# Designing a nanobody against a bacteriophage protein from Caballeronia

Target sequence: MIKKDWIVPSTGALATVHVVAQVQLDYSGSNTLTASVSSFVDEAAYAANKFAMFVQQIPIDGLPADGENPQDYAYARLVEAVPDGEVTPYANRRVFALGEIVPNAVAAPE

Starting nanobody, numbered sequentially along the chain: DVQLQASGGGSVQAGGSLRLSCVASQNIDSLYGVGWYRQVPGSQRERVALITRISIYYAGSVEGRFTISRDNAKNSIYLQMNNLKPEDSAVYYCRAIDEYDYWGQGTQVTVSS

Predicted structure:
């Protein structure tokens, strides 16, 4: 998961953890990975299977290398620093820039 | 593009007070949020205080001692820090948030025991 304070634009609510729930790889010519990112108020909400506060699709230019885990690739690409002089990729491409990648939380044993 | 200039850091004895100021280059009324974060070497930046449209969030370790405020007419964000502790020593960064993140250069706060 990614740890980053992010404000949901439509509500103004603070989400603090973000999970790449799905990836779609397009080999047809664009060579694009689309990450479906679910955002939660905190790790406890994710671990308890609460509803995500927000879900968004983020297109990423490039595909994982052969044998590379697509989810790990997506996390690495999402947290990249914003390139100097980047004009405008997709509006949401950089919302998780410089976020911290951490292991996914699990529910505590009962 | 929002540029942020933080100031007001310095050295102070434990129990003392400091006020941090941050001036934005543009109007801050329409931003999703404004806040203060801090970092010690070798750690990630951590939230100290954040104003959003719906709430104000403080780190548990500073609640009751620190107060964030904003002055939209002056495009300014403030952090009043009272009863400072050595654990509060860090570089403090102001942050502005819309579809992008904007960060100030930081201002050092050093609290001696």

None of these binders has been made or tested, and every structure and binding effect is a prediction.

## T52S

In the T52S variant, predicted recognition of the target is better. The binder's T52, in CDR2, packs against target I7 and hydrogen bonds to the backbone of target G12. Serine keeps both interactions and also packs against G12.

Its neighbors adjust too: binder L50 switches from target L14 to I7, and binder Y57 gains a hydrogen bond to the L14 backbone. Shedding threonine's methyl group while keeping the hydroxyl may let CDR2 settle more snugly against these strand residues. T52S becomes the baseline.

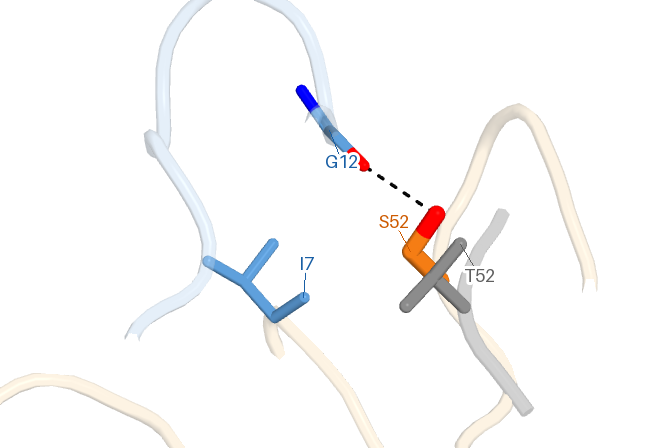
T52S beside target I7 and G12, with the old side chain in gray, the new one in orange and target residues in blue. Only one of the repeated predictions is pictured each time, with dashes for its possible hydrogen bonds; a bond that most other predictions lack is treated as absent in the text.

## L50Q+I97F

Under L50Q+I97F, predicted affinity for the target drops sharply. In the baseline, the binder's L50 in CDR2 rests against target I7, while its I97 in CDR3 only grazes that residue. The variant has no reliable docked structure, so its contacts are unknown. A polar glutamine could be a poor partner for the hydrophobic I7, but this design cannot separate the two mutations. Neither is kept.

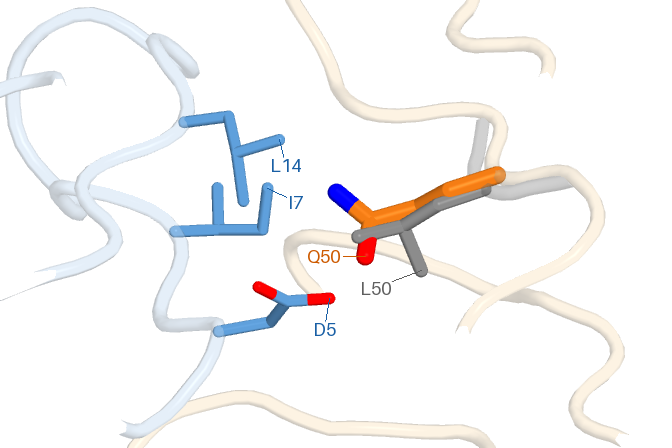
L50Q, with the variant overlaid on the baseline's pose, near target D5, I7 and L14.

## Y32R+Y57W

Given Y32R+Y57W, the model expects greatly diminished binding, and it cannot place the binder with confidence. Both original tyrosines have jobs: Y32 in CDR1 lies against target I7 and P9, and Y57 in CDR2 packs on target L14 and hydrogen bonds to its backbone. Arginine brings charge to a nonpolar patch, and tryptophan is bulkier than tyrosine and lacks its hydroxyl. Either could be costly, and the baseline stays.

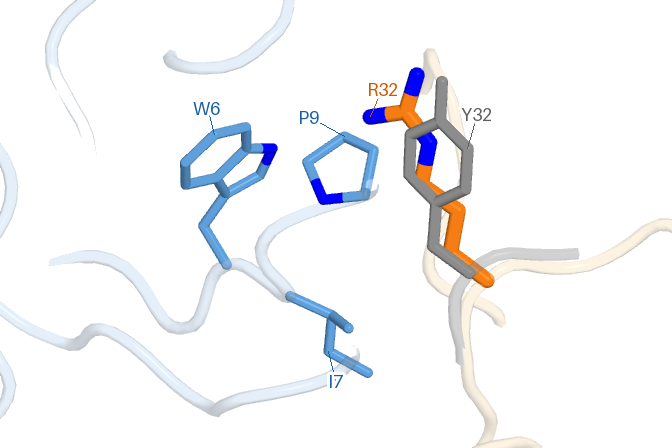
Y32R with target W6, I7 and P9.

## L50F+S52A

For L50F+S52A, the predicted binding is much weaker than the baseline's. The binder's L50 and S52 both touch target I7, and S52 also packs and hydrogen bonds at target G12. Alanine has no hydroxyl to offer, while phenylalanine needs more room than leucine. With no dependable pose for the variant, both explanations remain guesses. The pair is dropped.

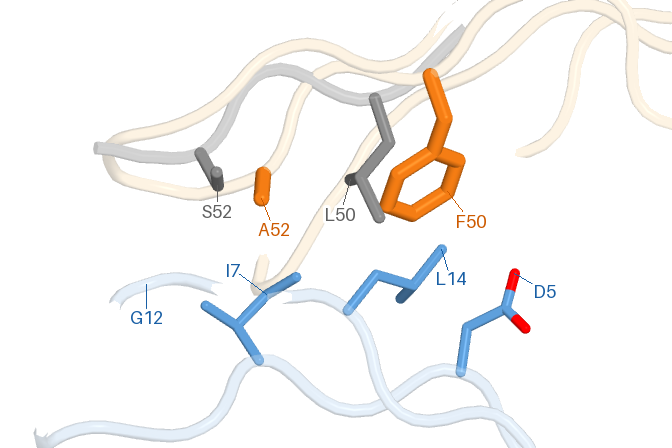
L50F+S52A among target D5, I7, G12 and L14.

## Y57V+D101E

In the Y57V+D101E variant, predicted recognition is far poorer. The binder's D101, in CDR3, forms a salt bridge with target K4, and glutamate preserves it. Valine at 57, however, loses the hydrogen bond to target L14 and hardly reaches that residue.

Binder S52 also stops packing on target I7 and G12, L50 moves back to L14, and I97 picks up I7. The contacts point toward the missing tyrosine, though the longer glutamate may share the blame. The baseline is unchanged.

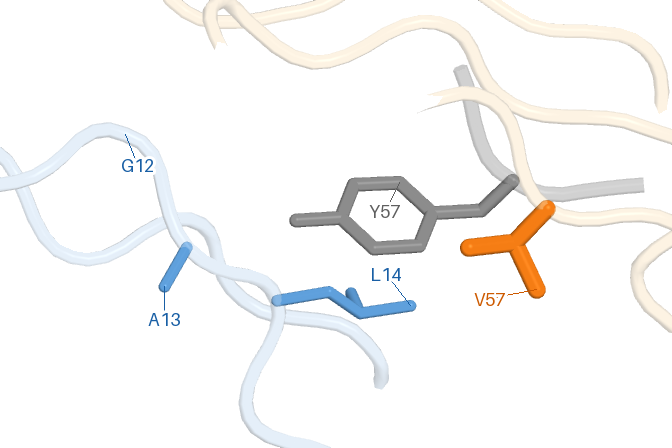
Y57V beside target G12, A13 and L14.

## G33S

Under G33S, predicted affinity falls steeply, and no trustworthy pose emerges. The binder's G33, in CDR1, makes only glancing contact with target I7, so its contacts alone don't explain the loss. Glycine fits tight spaces and allows backbone shapes that other residues resist, and either property might matter here. G33 stays.

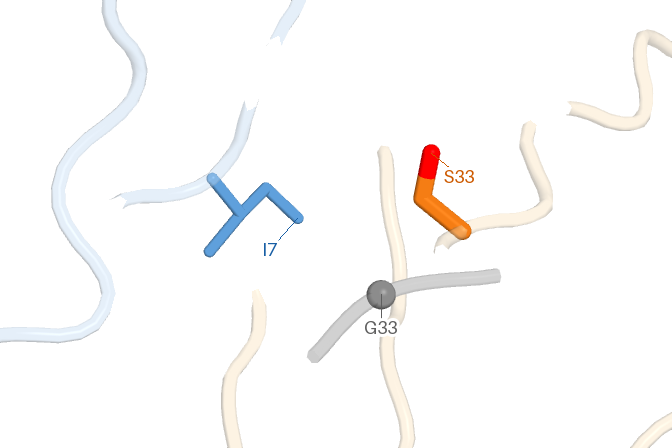
G33S next to target I7.

## Y32R+I54Y

Given Y32R+I54Y, the model expects much weaker binding. Arginine at binder position 32 still lies against target I7 and P9, presumably through the nonpolar stretch of its side chain. In CDR2, I54 packs on target G12 and A13, whereas the tyrosine replacing it only brushes target T11.

Binder L50 and S52 lose their packing too, although I97 gains contact with I7. The large ring may unseat CDR2, but arginine could be costly even with its contacts retained. Neither mutation is carried forward.

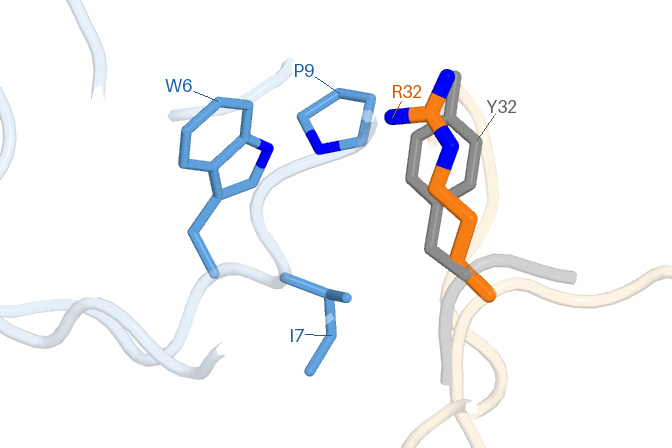
Y32R near target W6, I7 and P9.

## Y32H+D101R

Y32H+D101R is predicted to weaken binding severely relative to the baseline, leaving no credible pose. Histidine offers target I7 and P9 a smaller, more polar ring than the binder's Y32 does. D101R reverses a charge, putting a positive residue where aspartate pairs with target K4. Repulsion is a plausible cause, but the two mutations are not separated, and both are discarded.

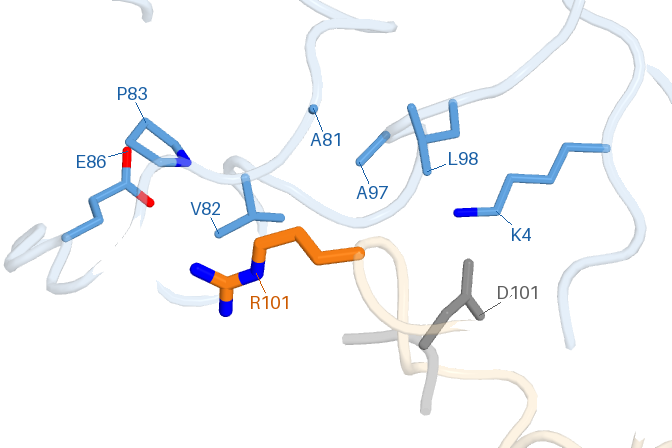
D101R, with the variant superimposed on the baseline's pose, amid target residues including K4, V82 and E86.

## Y32K

In the Y32K variant, predicted recognition is poorer. Lysine keeps the binder's contact with target I7 but gives up P9, and binder S52 no longer packs on target G12. As a lone mutation, this shows that position 32 matters in its own right. A flexible, charged chain probably covers these nonpolar residues less well than a flat ring. The baseline keeps Y32.

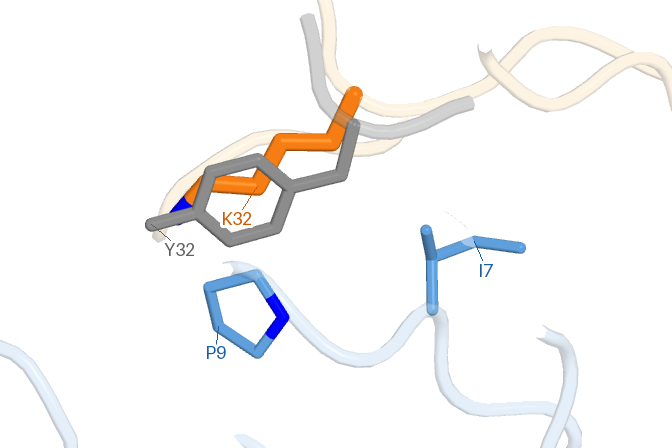
Y32K beside target I7 and P9.

## Y32F

Under Y32F, predicted affinity holds about steady. The binder's phenylalanine packs on target I7 and P9 just as tyrosine does. Read alongside Y32K, this suggests that the hydrophobic ring does the work and the hydroxyl adds little. With no clear gain, tyrosine stays in the baseline.

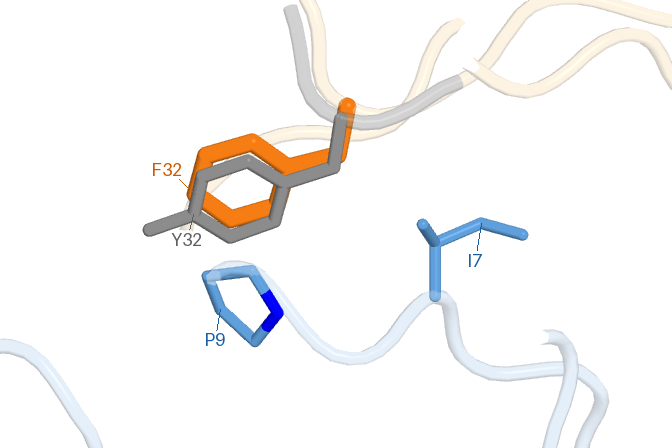
Y32F alongside target I7 and P9.

## Y57R

Given Y57R, the model expects sharply reduced binding. Arginine loses the hydrogen bond to the backbone of target L14 and scarcely touches the residue. Binder S52 loses its packing on target G12, and a new contact between binder I97 and target I7 does not compensate.

Arginine is long and can donate hydrogen bonds, so those qualities alone seem insufficient. Tyrosine's rigid ring may both cover L14 and hold a hydroxyl in place. Y57 is retained.

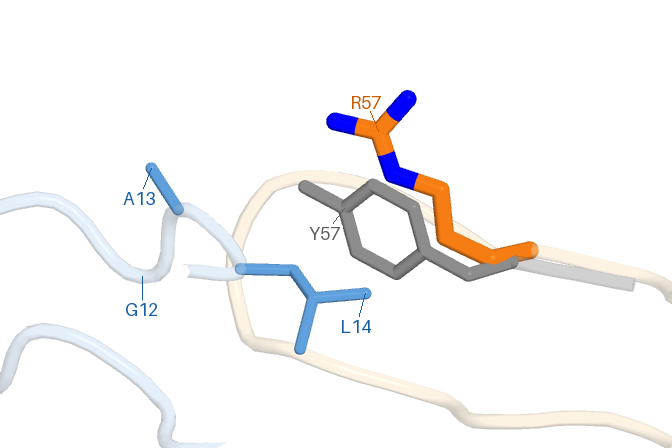
Y57R near target G12, A13 and L14.

## Y32H+S52K

For Y32H+S52K, predicted binding is far below the baseline's, and the complex cannot be modelled reliably. Histidine again replaces the binder's ring on target I7 and P9. Lysine puts a long, charged chain where the little S52 nestles against target I7 and G12. Crowding there seems likely, although histidine's share of the loss is unknown. Both mutations are set aside.

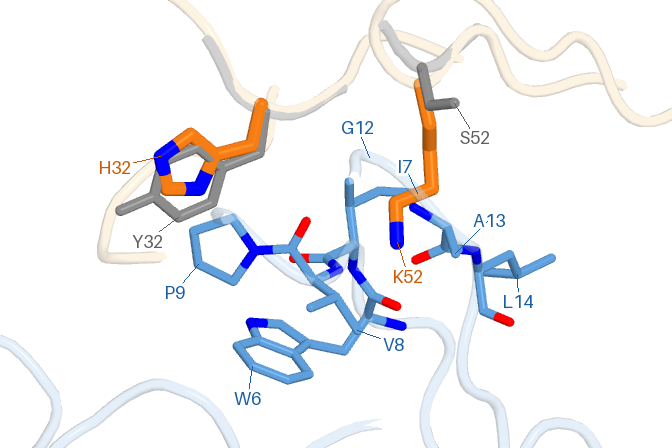
S52K+Y32H, with the variant laid over the baseline's pose, near target residues including I7, P9 and G12.

## I54L+Y57G

In the I54L+Y57G variant, predicted recognition is much poorer. Leucine at binder position 54 keeps the packing on target G12 and A13, while glycine at 57 makes no consistent contact at all. Binder L50 gains target L14 and binder I97 gains target I7, without rescuing the design. Removing the tyrosine is the likelier cause, in line with Y57R. The baseline stands.

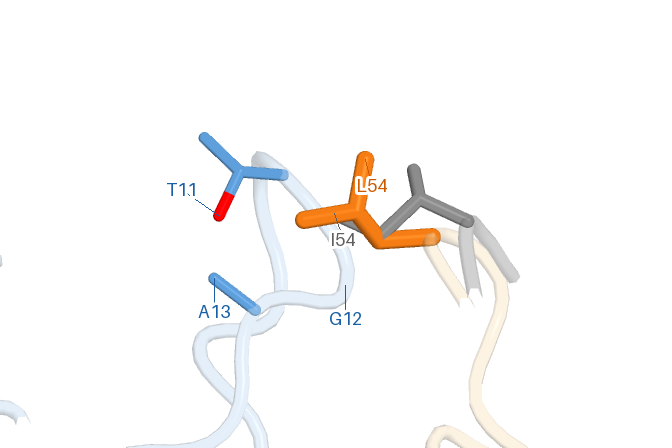
I54L with target T11, G12 and A13.

## D101Q

Under D101Q, predicted affinity goes down a long way, and the binder has no convincing pose. Glutamine remains polar but lacks the negative charge that binder D101 presents to target K4. This single mutation suggests that the salt bridge is important. The binder's own R95 also sits near K4, so the aspartate may help offset that repulsion. D101 stays.

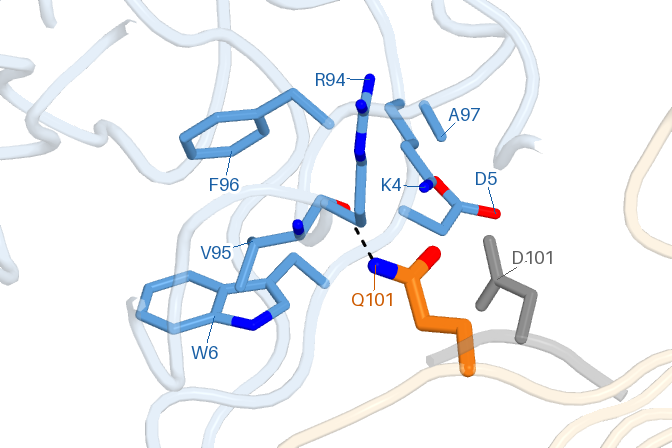
D101Q among target residues including K4, D5 and W6.

## V34I+I97M

Given V34I+I97M, the model expects improved binding. In CDR3, the binder's I97 only skims target I7, whereas methionine packs against it, perhaps because its longer, unbranched chain reaches farther. Position 34, in CDR1, has no lasting target contact as either valine or isoleucine, so any effect there is probably indirect.

Elsewhere, binder R47 gains target L14, and binder Y57 adds packing on I7 and a hydrogen bond to the target's G12 backbone. Binder I54 lets go of target A13. The gain belongs to the pair, and both mutations join T52S in the new baseline.

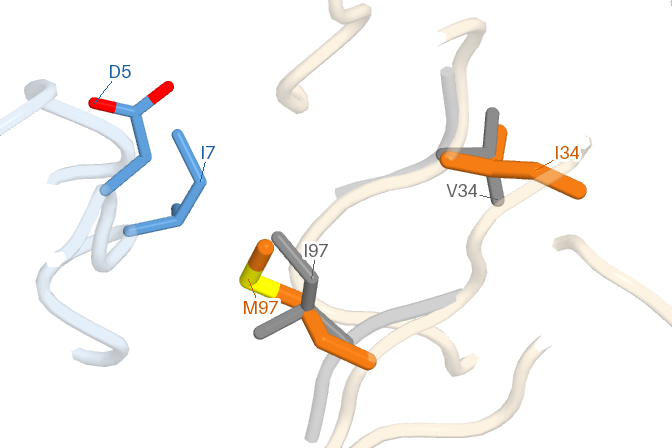
V34I+I97M shown with target D5 and I7.

## Y32Q+D101G

Y32Q+D101G leaves predicted binding far weaker than the new baseline's, with no reliable pose. Glutamine removes the binder's ring from target I7 and P9, and glycine removes the charge facing target K4. Earlier single mutations mark both positions as sensitive, so either could account for the loss. Neither is adopted.

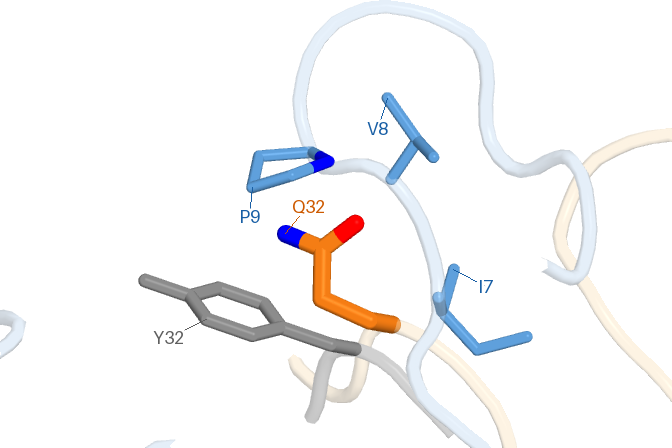
Y32Q near target I7, V8 and P9.

## G33R

In the G33R variant, predicted recognition is far poorer, and the binder's placement is uncertain. A large, charged side chain replaces the binder's glycine at the edge of target I7. Since the much smaller serine also fares badly, the problem may be having a side chain here at all, whether through crowding or backbone strain. The baseline keeps glycine.

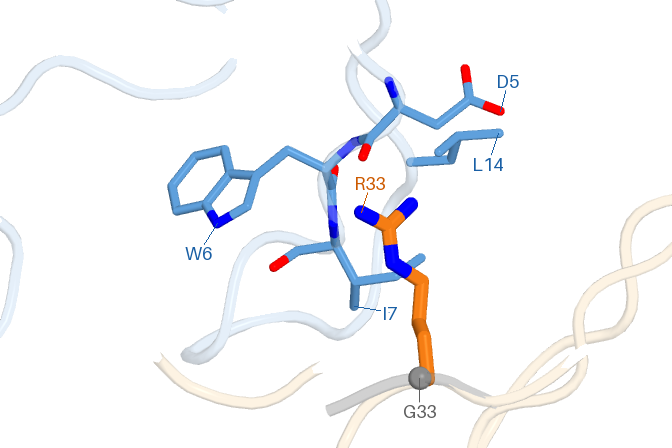
G33R, with the variant overlaid on the baseline's pose, beside target D5, W6, I7 and L14.

## I54V

Under I54V, predicted affinity is roughly unchanged. In the current baseline, binder I54 packs on target T11 and G12. Valine, one carbon shorter, keeps only G12. The T11 contact therefore seems to contribute little, and a smaller branched side chain suffices. Without a clear improvement, I54 remains.

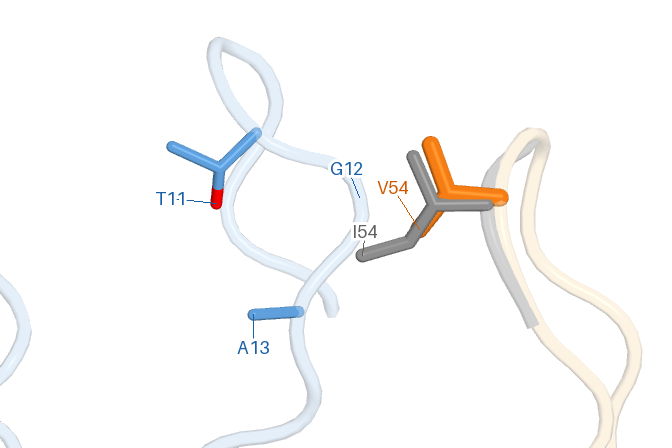
I54V beside target T11, G12 and A13.

## R53M+M97F

Given R53M+M97F, the model expects stronger binding. The binder's R53, in CDR2, has only a faint contact with target P9, while methionine packs on target G12. Phenylalanine at 97 keeps target I7 and adds W6, plausibly because a broad ring covers more of that strand. Binder E99 gains packing and a backbone-to-backbone hydrogen bond with V95, in a target helix, while binder R47 loses target L14.

Neither mutation can take sole credit, and both are kept. F97 also appeared in L50Q+I97F, so glutamine now looks the likelier culprit there, although the surrounding sequence differs.

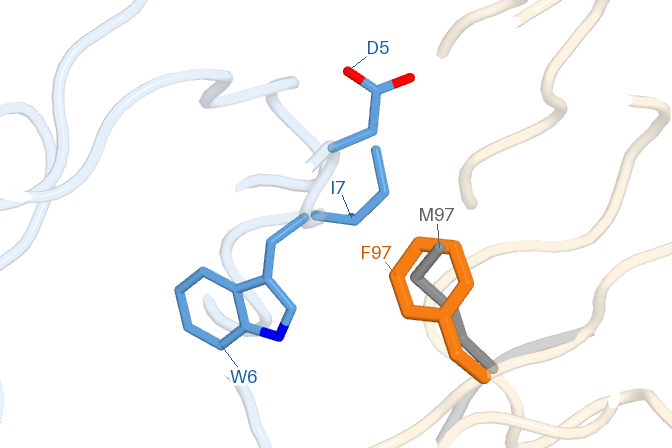
M97F with target D5, W6 and I7.

## The final design

The best design carries V34I+T52S+R53M+I97F relative to the start. Its predicted binding is far better than the starting nanobody's, and its interface is modelled with confidence.

Final sequence: DVQLQASGGGSVQAGGSLRLSCVASQNIDSLYGIGWYRQVPGSQRERVALISMISIYYAGSVEGRFTISRDNAKNSIYLQMNNLKPEDSAVYYCRAFDEYDYWGQGTQVTVSS

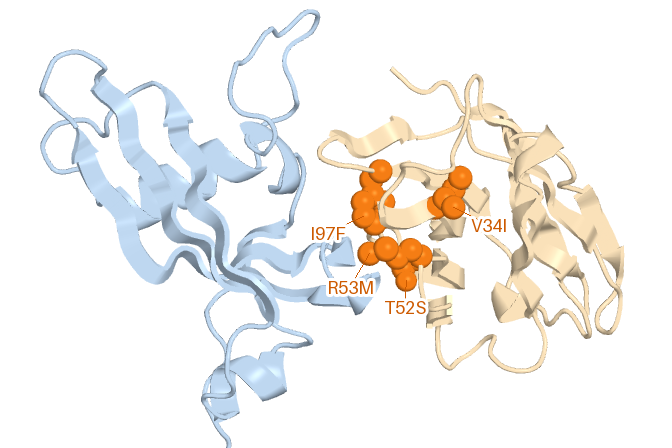
The whole final complex, with the target in pale blue, the binder in pale orange and side chains that differ from the start as orange spheres.

## What this target wants

The predictions favor close, largely hydrophobic packing around target I7. On the binder, that means tyrosine or phenylalanine at 32, which also covers target P9, leucine at 50, and methionine or phenylalanine at 97. Methionine at 97 improves the design together with I34, and phenylalanine improves it further together with M53.

Along target G12 to L14, the predictions favor a small serine at binder position 52 and tyrosine at 57, both hydrogen bonding to the target's backbone. Isoleucine or valine suits 54, and M53 packs alongside on G12.

Target K4 calls for a negative partner, with binder D101 the best-supported choice. Binder Y37, R47 and R95 hold target D5, while binder E99 rests on target A91, N92 and V95, and binder Y100 on target V82 and R94. Those five binder positions are never mutated, so their preferences remain open.

The predictions argue against adding a side chain at binder position 33, replacing Y57, neutralizing D101 or swapping the ring at 32 for a charged chain. Changing L50 or putting bulk at 52 or 54 also looks risky, though that evidence comes only from paired mutations.